Biochemist: This site on cytochrome c551 from Alicyclobacillus sets a charged helix beside a glycine-rich loop. How does a nanobody grip a surface that mixes flexible charges with bare backbone?

The target sequence is: MGVGRGLRAGLLLWGTAAGFALCTGCGTQPGAGITNADRSGRFAEAVQLYQNGCNSCHGNDLEGGVGPSLAHVGSKLSEAEIARRIAEGGGPMPAYGPGGQAILSPSQINLLAAWLATKK

The starting nanobody is: QVQLQESGGGLVQAGGSLRLSCAASEHTSSTIIVGWFRQAPGKEREFVAAINLRRGSTYYADSVKGRFTISRDNAKRTQYLQMSSLKPEDTAVYYCAALVLGPRGGSEILEMYWGQGTQVTVSS

The predicted pose of the binder on its target:
């Protein structure tokens, strides 16, 4: 008398289908927004410059508005490209180099570009 | 290093004209904006005119619009400021300037180079 019943393994897909954590990737992105480290570190002046004029178009926390979001601009443009765009402007964006609406020094533009380049 | 040399300053009667020239000492293919600033005695240096080299667009301070014209000869690396209808309040040291997208790496992306200045005196 043997009661050895072979069992068929039919359950292979148990682990991954419960992964309907569908919104886990929606709420947080590295480099999004203006951080406390930004406000208190070497970029503190860049944040102050940003909050004096750039935020009217790009949002109080880099989220965008009339202008595009800058929350991930460092993934799209190099530091040099960001600096050039701030200096020259383009389309609806004002120029901030010589001849701009509110001329920033090269060191101020460079600091802004270095800070924004960290936003990946 | 870019060196800038102004010339053409001097004494002129009110209503008169002057042309300033600015020559660059070397090739500056990374130069993005060139222009002029001025400083009157006891005042801060102020913007006068600029030209964007990529787009060719020109910019003027409100106080000089319609009287001053900036131009450039790319082949000679020379920019000009034609000043007309001069007023005593245009009296200043005029500085040529160049904004350069620097080859020095990421930490010094933009640099401004200045000439030594040329005196313009407008007598009434």
């Amino acid at each position: 008398m043997g009661v050895g019943r072979g069992l068929r393994a039919g359950l292979l897909l148990w682990g991954t289908a419960a992964g309907f954590a569908l919104c886990t990737g929606c709420g947080t992105q590295p480099g999004a927004g203006i951080t406390n480290a930004d406000r208190s570190g070497r970029f503190a002046e860049a944040v102050q410059l940003y909050q004096n004029g750039c935020n009217s178009c790009h949002g109080n926390d880099l989220e965008g508005g009339v202008g595009p979001s800058l929350a991930h601009v460092g993934s799209k443009l190099s530091e040099a490209e960001i600096a050039r765009r701030i200096a020259e402007g383009g389309g609806p964006m004002p120029a901030y180099g010589p001849g701009g609406q509110a001329i920033l020094s090269p060191s101020q533009i460079n600091l802004l570009a270095a800070w924004l380049a960290t936003k990946k | 290093q870019v060196q800038l040399q102004e010339s053409g300053g001097g004494l002129v009667q009110a209503g008169g004209s002057l042309r300033l020239s600015c020559a660059a000492s070397e090739h500056t293919s990374s130069t993005i904006i060139v222009g002029w600033f001025r400083q009157a005695p006891g005042k801060e240096r102020e913007f006068v005119a600029a030209i964007n080299l990529r787009r060719g667009s020109t910019y003027y301070a409100d106080s000089v619009k319609g009287r001053f014209t900036i131009s450039r000869d790319n082949a000679k690396r020379t920019q000009y400021l034609q000043m007309s209808s001069l007023k005593p309040e245009d009296t200043a040291v005029y500085y040529c300037a160049a904004l350069v997208l620097g080859p020095r790496g990421g930490s010094e992306i933009l640099e401004m180079y200045w000439g030594q200045g040329t005196q313009v005196t407008v007598s009434s």

Structural biologist: The structures and effects here all come from computation, with nothing measured experimentally. Numbering runs sequentially along each chain, without an antibody scheme.

Biochemist: What does N52F do, in the binder's CDR2?

Structural biologist: It is predicted to improve binding and becomes the current lead. Asn52 only grazes target Glu88, whereas Phe52 rests against Glu88, Ala95 and Gly99. The ring probably covers enough surface to outweigh the loss of some framework contacts with target Pro98 and Ile103.

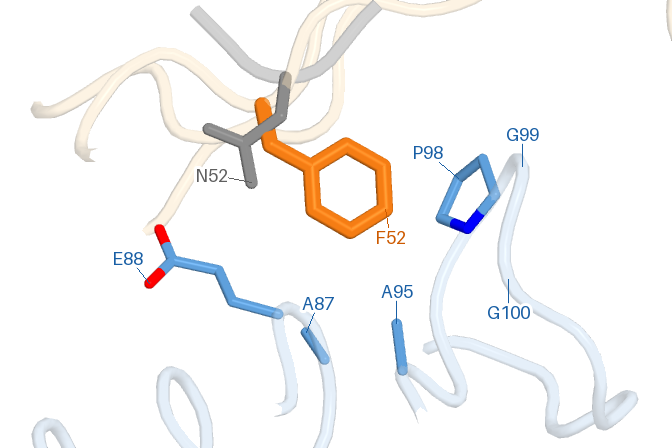
N52F is shown with the old side chain gray, the new one orange and target residues blue, including Glu88, Ala95 and Gly99. Dashes in these pictures mark polar contacts in a single prediction; some don't hold up in repeat predictions, and the text doesn't count them.

Biochemist: And R55P/L99I/L110R, across CDR2 and CDR3?

Structural biologist: That is predicted to impair binding severely. In the current lead, Arg55 hydrogen-bonds to the backbone of target Glu88, Leu99 touches target Pro98 and Pro106, and Leu110 meets target Ala83 and Ile109. The variant cannot be placed reliably, so its contacts are unknown. A charge on that nonpolar patch could be costly, but no edit is isolated.

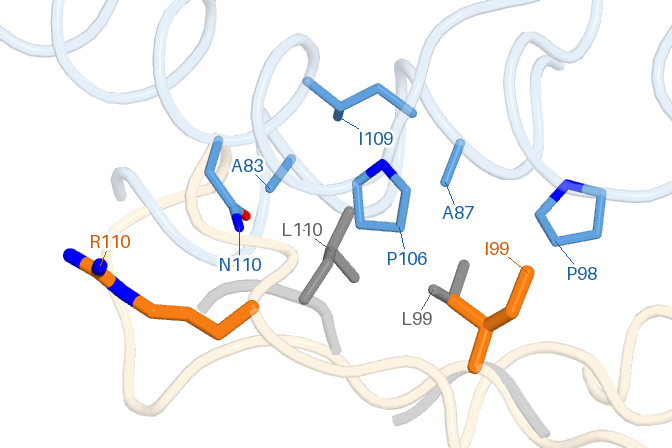
L110R and L99I are laid onto the earlier design's pose near target Ala83, Pro98, Pro106 and Ile109.

Biochemist: What about I32V, in CDR1?

Structural biologist: The edit is predicted to impair binding, so Ile32 stays. Both side chains lie against target Arg84, and valine also meets Glu88. The contacts don't explain the setback.

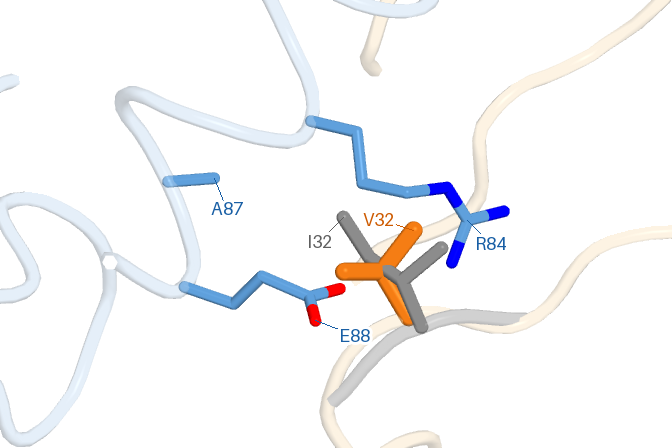
I32V is shown beside target Arg84, Ala87 and Glu88.

Biochemist: How does Y59S fare, in CDR2?

Structural biologist: It is predicted to improve binding greatly and is carried forward. Tyr59 hardly reaches target Gly99, while Ser59 sits against it and hydrogen-bonds to its backbone. Glycine leaves its backbone accessible, which probably suits a hydroxyl on a short side chain.

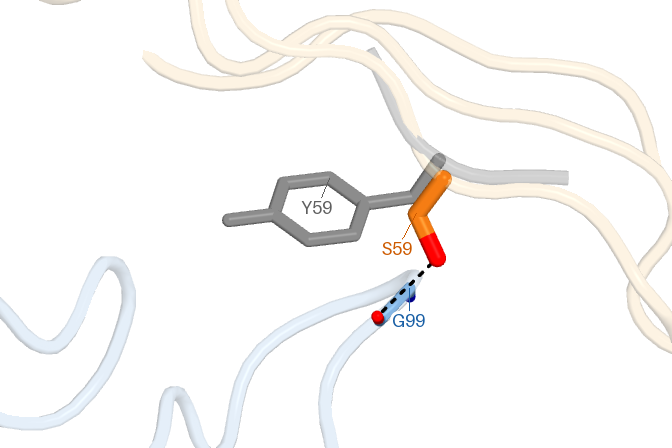
Y59S is shown next to target Gly99.

Biochemist: What happens with I32L/F52N/S59Y?

Structural biologist: Binding is predicted to be sharply impaired, and the current lead stands. Leu32 keeps target Arg84 but loses Glu88, which Ile32 now touches. Asn52 gives up the ring's packing, and Tyr59 loses the hydrogen bond to target Gly99. Undoing two helpful edits plausibly accounts for this, leaving leucine's own effect unknown.

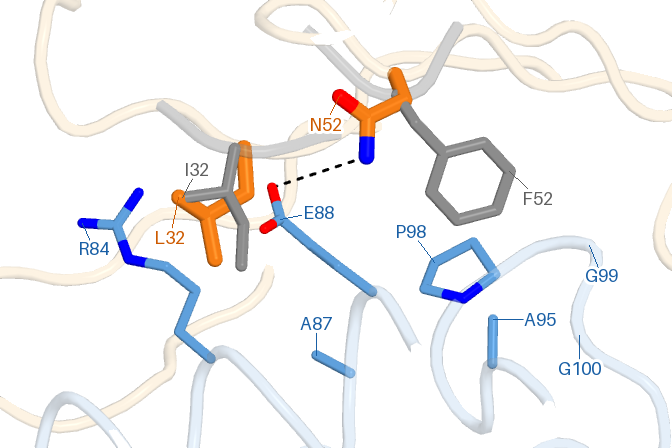
F52N and I32L appear with target Arg84, Glu88, Ala95 and Gly99.

Biochemist: And I33M/S59T/L110T, one edit in each CDR?

Structural biologist: Together they are predicted to impair binding heavily, and none is kept. Met33 touches target Pro98 and Gly99, where Ile33 touches Gly97 and Pro98. Thr59 retains the hydrogen bond to Gly99 without the packing. Thr110 trades nonpolar contact with target Ala83 and Ile109 for added hydrogen bonds to Asn110 and the Pro106 backbone. Those bonds may not repay the cost of shedding water, though any of the edits could be responsible.

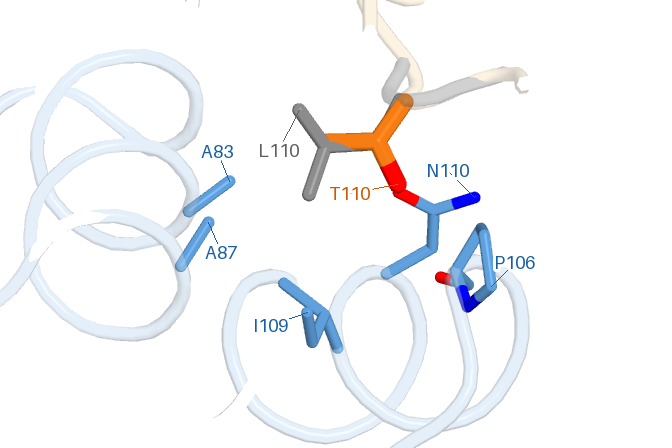
L110T is shown among target Ala83, Pro106, Ile109 and Asn110.

Biochemist: What about I32V/G102V/I109V, in CDR1 and CDR3?

Structural biologist: This variant is predicted to improve binding, and all three edits enter the current lead. Their direct partners are unchanged: target Arg84 and Glu88 for binder position 32, no stable partner for 102, and target Asn110 for 109. Elsewhere, binder Ile33 gains target Ala87 and Glu88, and binder Arg54 moves its salt bridge from Glu88 to Glu81. A subtle repositioning may help, but no single edit earns the credit, and I32V alone is unfavorable in the earlier background.

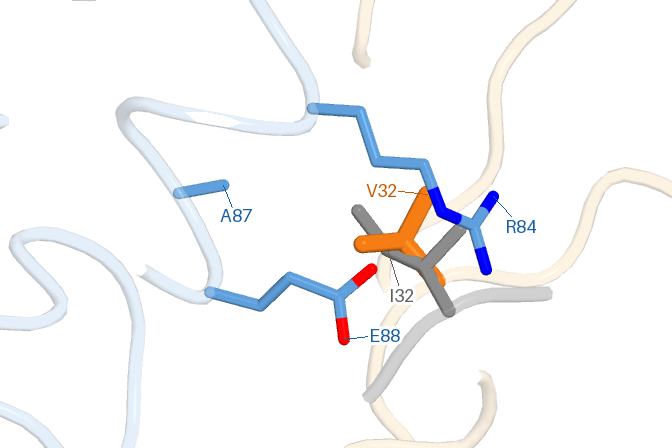
I32V appears against target Arg84, Ala87 and Glu88.

Biochemist: What does S107I do, in CDR3?

Structural biologist: Predicted binding is essentially unchanged, so Ser107 remains. Either residue merely brushes target Glu79, suggesting a peripheral position. A new backbone hydrogen bond from binder Leu53 to target Glu88 brings no evident benefit.

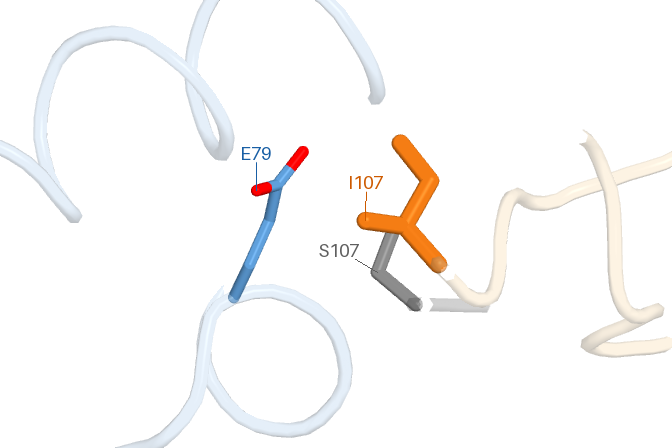
S107I is shown near target Glu79.

Biochemist: And V109T, further along that loop?

Structural biologist: It is predicted to be neutral and is not kept. Valine and threonine have similar shapes and both lean on target Asn110, whose polar side chain apparently accepts either neighbor.

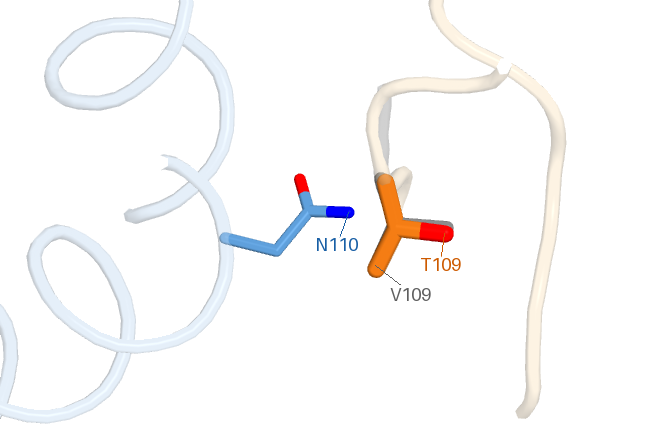
V109T is shown beside target Asn110.

Biochemist: How does L101Y fare, also in CDR3?

Structural biologist: Tyrosine is predicted to impair binding greatly, so leucine stays. Leu101 touches target Ala80, and Tyr101 reaches Ala83 as well. The added contact doesn't explain the loss, though a rigid ring may fit poorly against this helix.

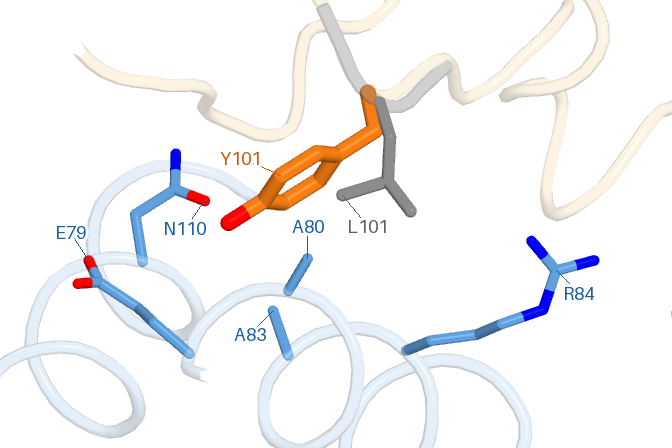
L101Y appears with target Ala80, Ala83 and Arg84.

Biochemist: What about R55Q, in CDR2?

Structural biologist: Binding is predicted to stay about the same, and Arg55 is retained. Arginine lies against target Gly90, while glutamine hydrogen-bonds to the Glu88 backbone. The positive charge therefore seems dispensable here.

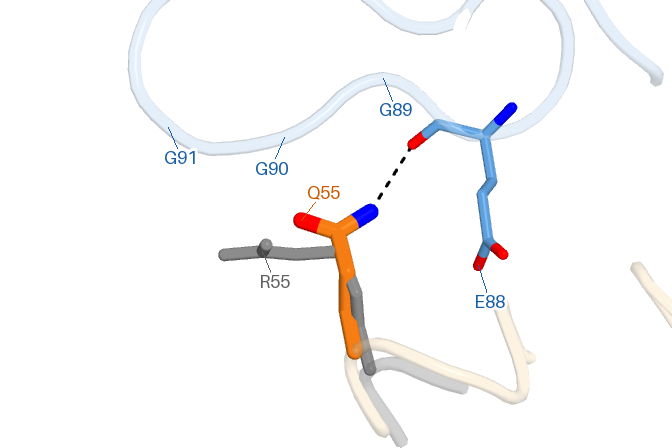
R55Q is shown alongside target Glu88, Gly89, Gly90 and Gly91.

Biochemist: And V32Y, in CDR1?

Structural biologist: A large impairment of binding is predicted, so Val32 stays. Tyrosine still meets target Arg84 and Glu88, but other binder residues lose target partners: Ile33 loses Ala87, Phe52 loses Glu88, and Arg54 loses its Glu81 salt bridge while picking up contact with Glu88. The bulky ring probably displaces its neighbors.

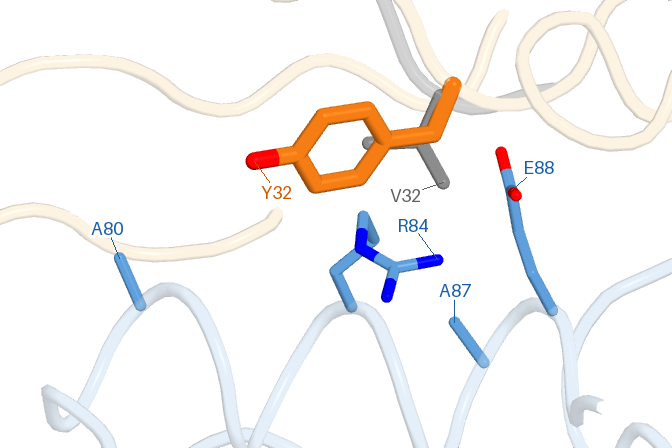
V32Y is shown with target Ala80, Arg84, Ala87 and Glu88.

Biochemist: What does L110I do, in CDR3?

Structural biologist: It is predicted to impair binding and is dropped. Ile110 keeps target Ile109 and the backbone hydrogen bond to Asn110, but exchanges Ala83 for Pro106. The isomers are similarly hydrophobic, so leucine's branching farther from the backbone probably fits better.

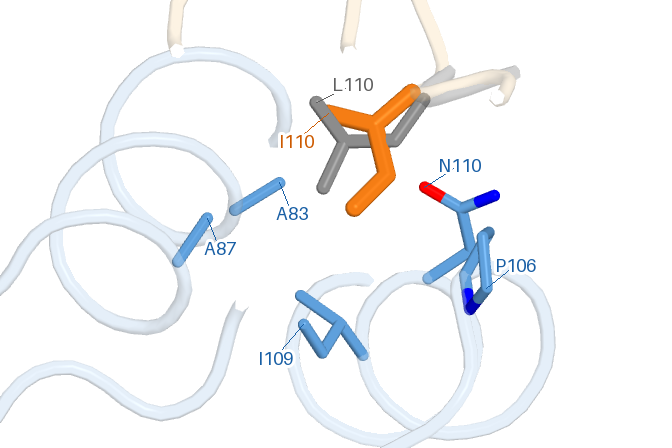
L110I appears among target Ala83, Pro106, Ile109 and Asn110.

Biochemist: How about L101R?

Structural biologist: Arginine is predicted to impair binding severely and is not kept. Leucine rests on target Ala80, whereas this variant yields no trustworthy pose to inspect. Taken with tyrosine, it suggests that the position tolerates larger, more polar side chains poorly.

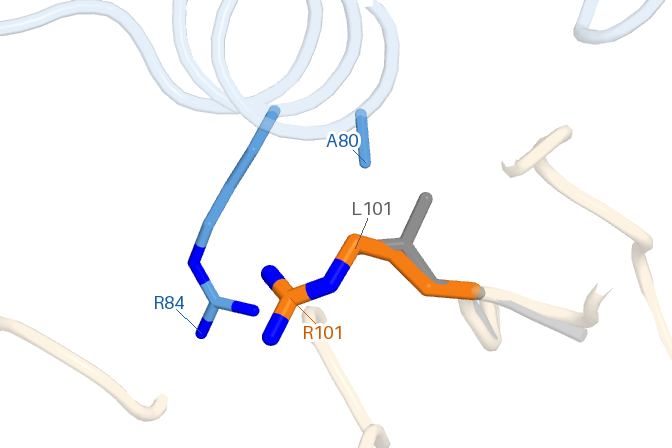
L101R is laid onto the earlier design's pose beside target Ala80 and Arg84.

Biochemist: And I33W, in CDR1?

Structural biologist: It is predicted to impair binding strongly, so Ile33 remains. Isoleucine sits against target Ala87 and Glu88 on the helix. Tryptophan instead meets Pro98 and Gly99 in the loop, hydrogen-bonding to the Pro98 backbone. Despite new contacts with target Arg84, binder Val32 loses Glu88 and binder Phe37 loses Pro98, suggesting that the indole disrupts the surrounding fit.

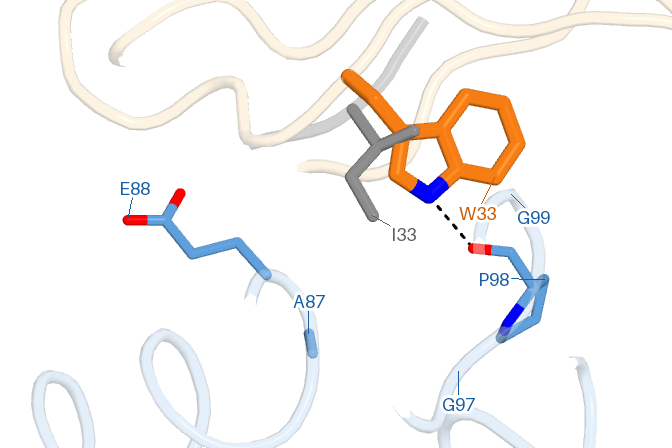
I33W is shown with target Ala87, Glu88, Pro98 and Gly99.

Biochemist: Which design comes out best overall?

Structural biologist: The one carrying I32V/N52F/Y59S/G102V/I109V. It is predicted to bind far better than the start, with a confidently modelled interface.

Its sequence is: QVQLQESGGGLVQAGGSLRLSCAASEHTSSTVIVGWFRQAPGKEREFVAAIFLRRGSTSYADSVKGRFTISRDNAKRTQYLQMSSLKPEDTAVYYCAALVLVPRGGSEVLEMYWGQGTQVTVSS

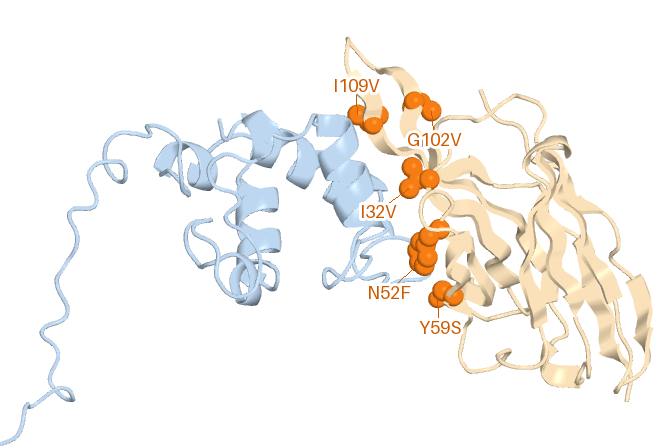
The whole final complex is shown with the target pale blue, the binder pale orange and side chains that differ from the start as orange spheres.

Biochemist: So what does this target want from a binder?

Structural biologist: The predictions favor phenylalanine at binder position 52, spanning target Glu88, Ala95 and Gly99, and a small serine at 59, bonding to the Gly99 backbone. Along the helices they favor aliphatic binder side chains: valine or isoleucine at 32 against Arg84, depending on background, Ile33 against Ala87 and Glu88, Leu101 on Ala80, and Leu110 on Ala83 and Ile109. Binder Phe37, Met112 and Leu99 cover target Pro98 and Pro106, and binder Arg54 pairs with Glu81, though their individual contributions are untested.

Binder positions 55, 107 and 109 appear more forgiving. The predictions argue against bulky rings at 32, 33 and 101, arginine at 101, and replacing Leu110, even with its isomer. They seem to reward side chains that fit alongside their neighbors more than extra contacts alone.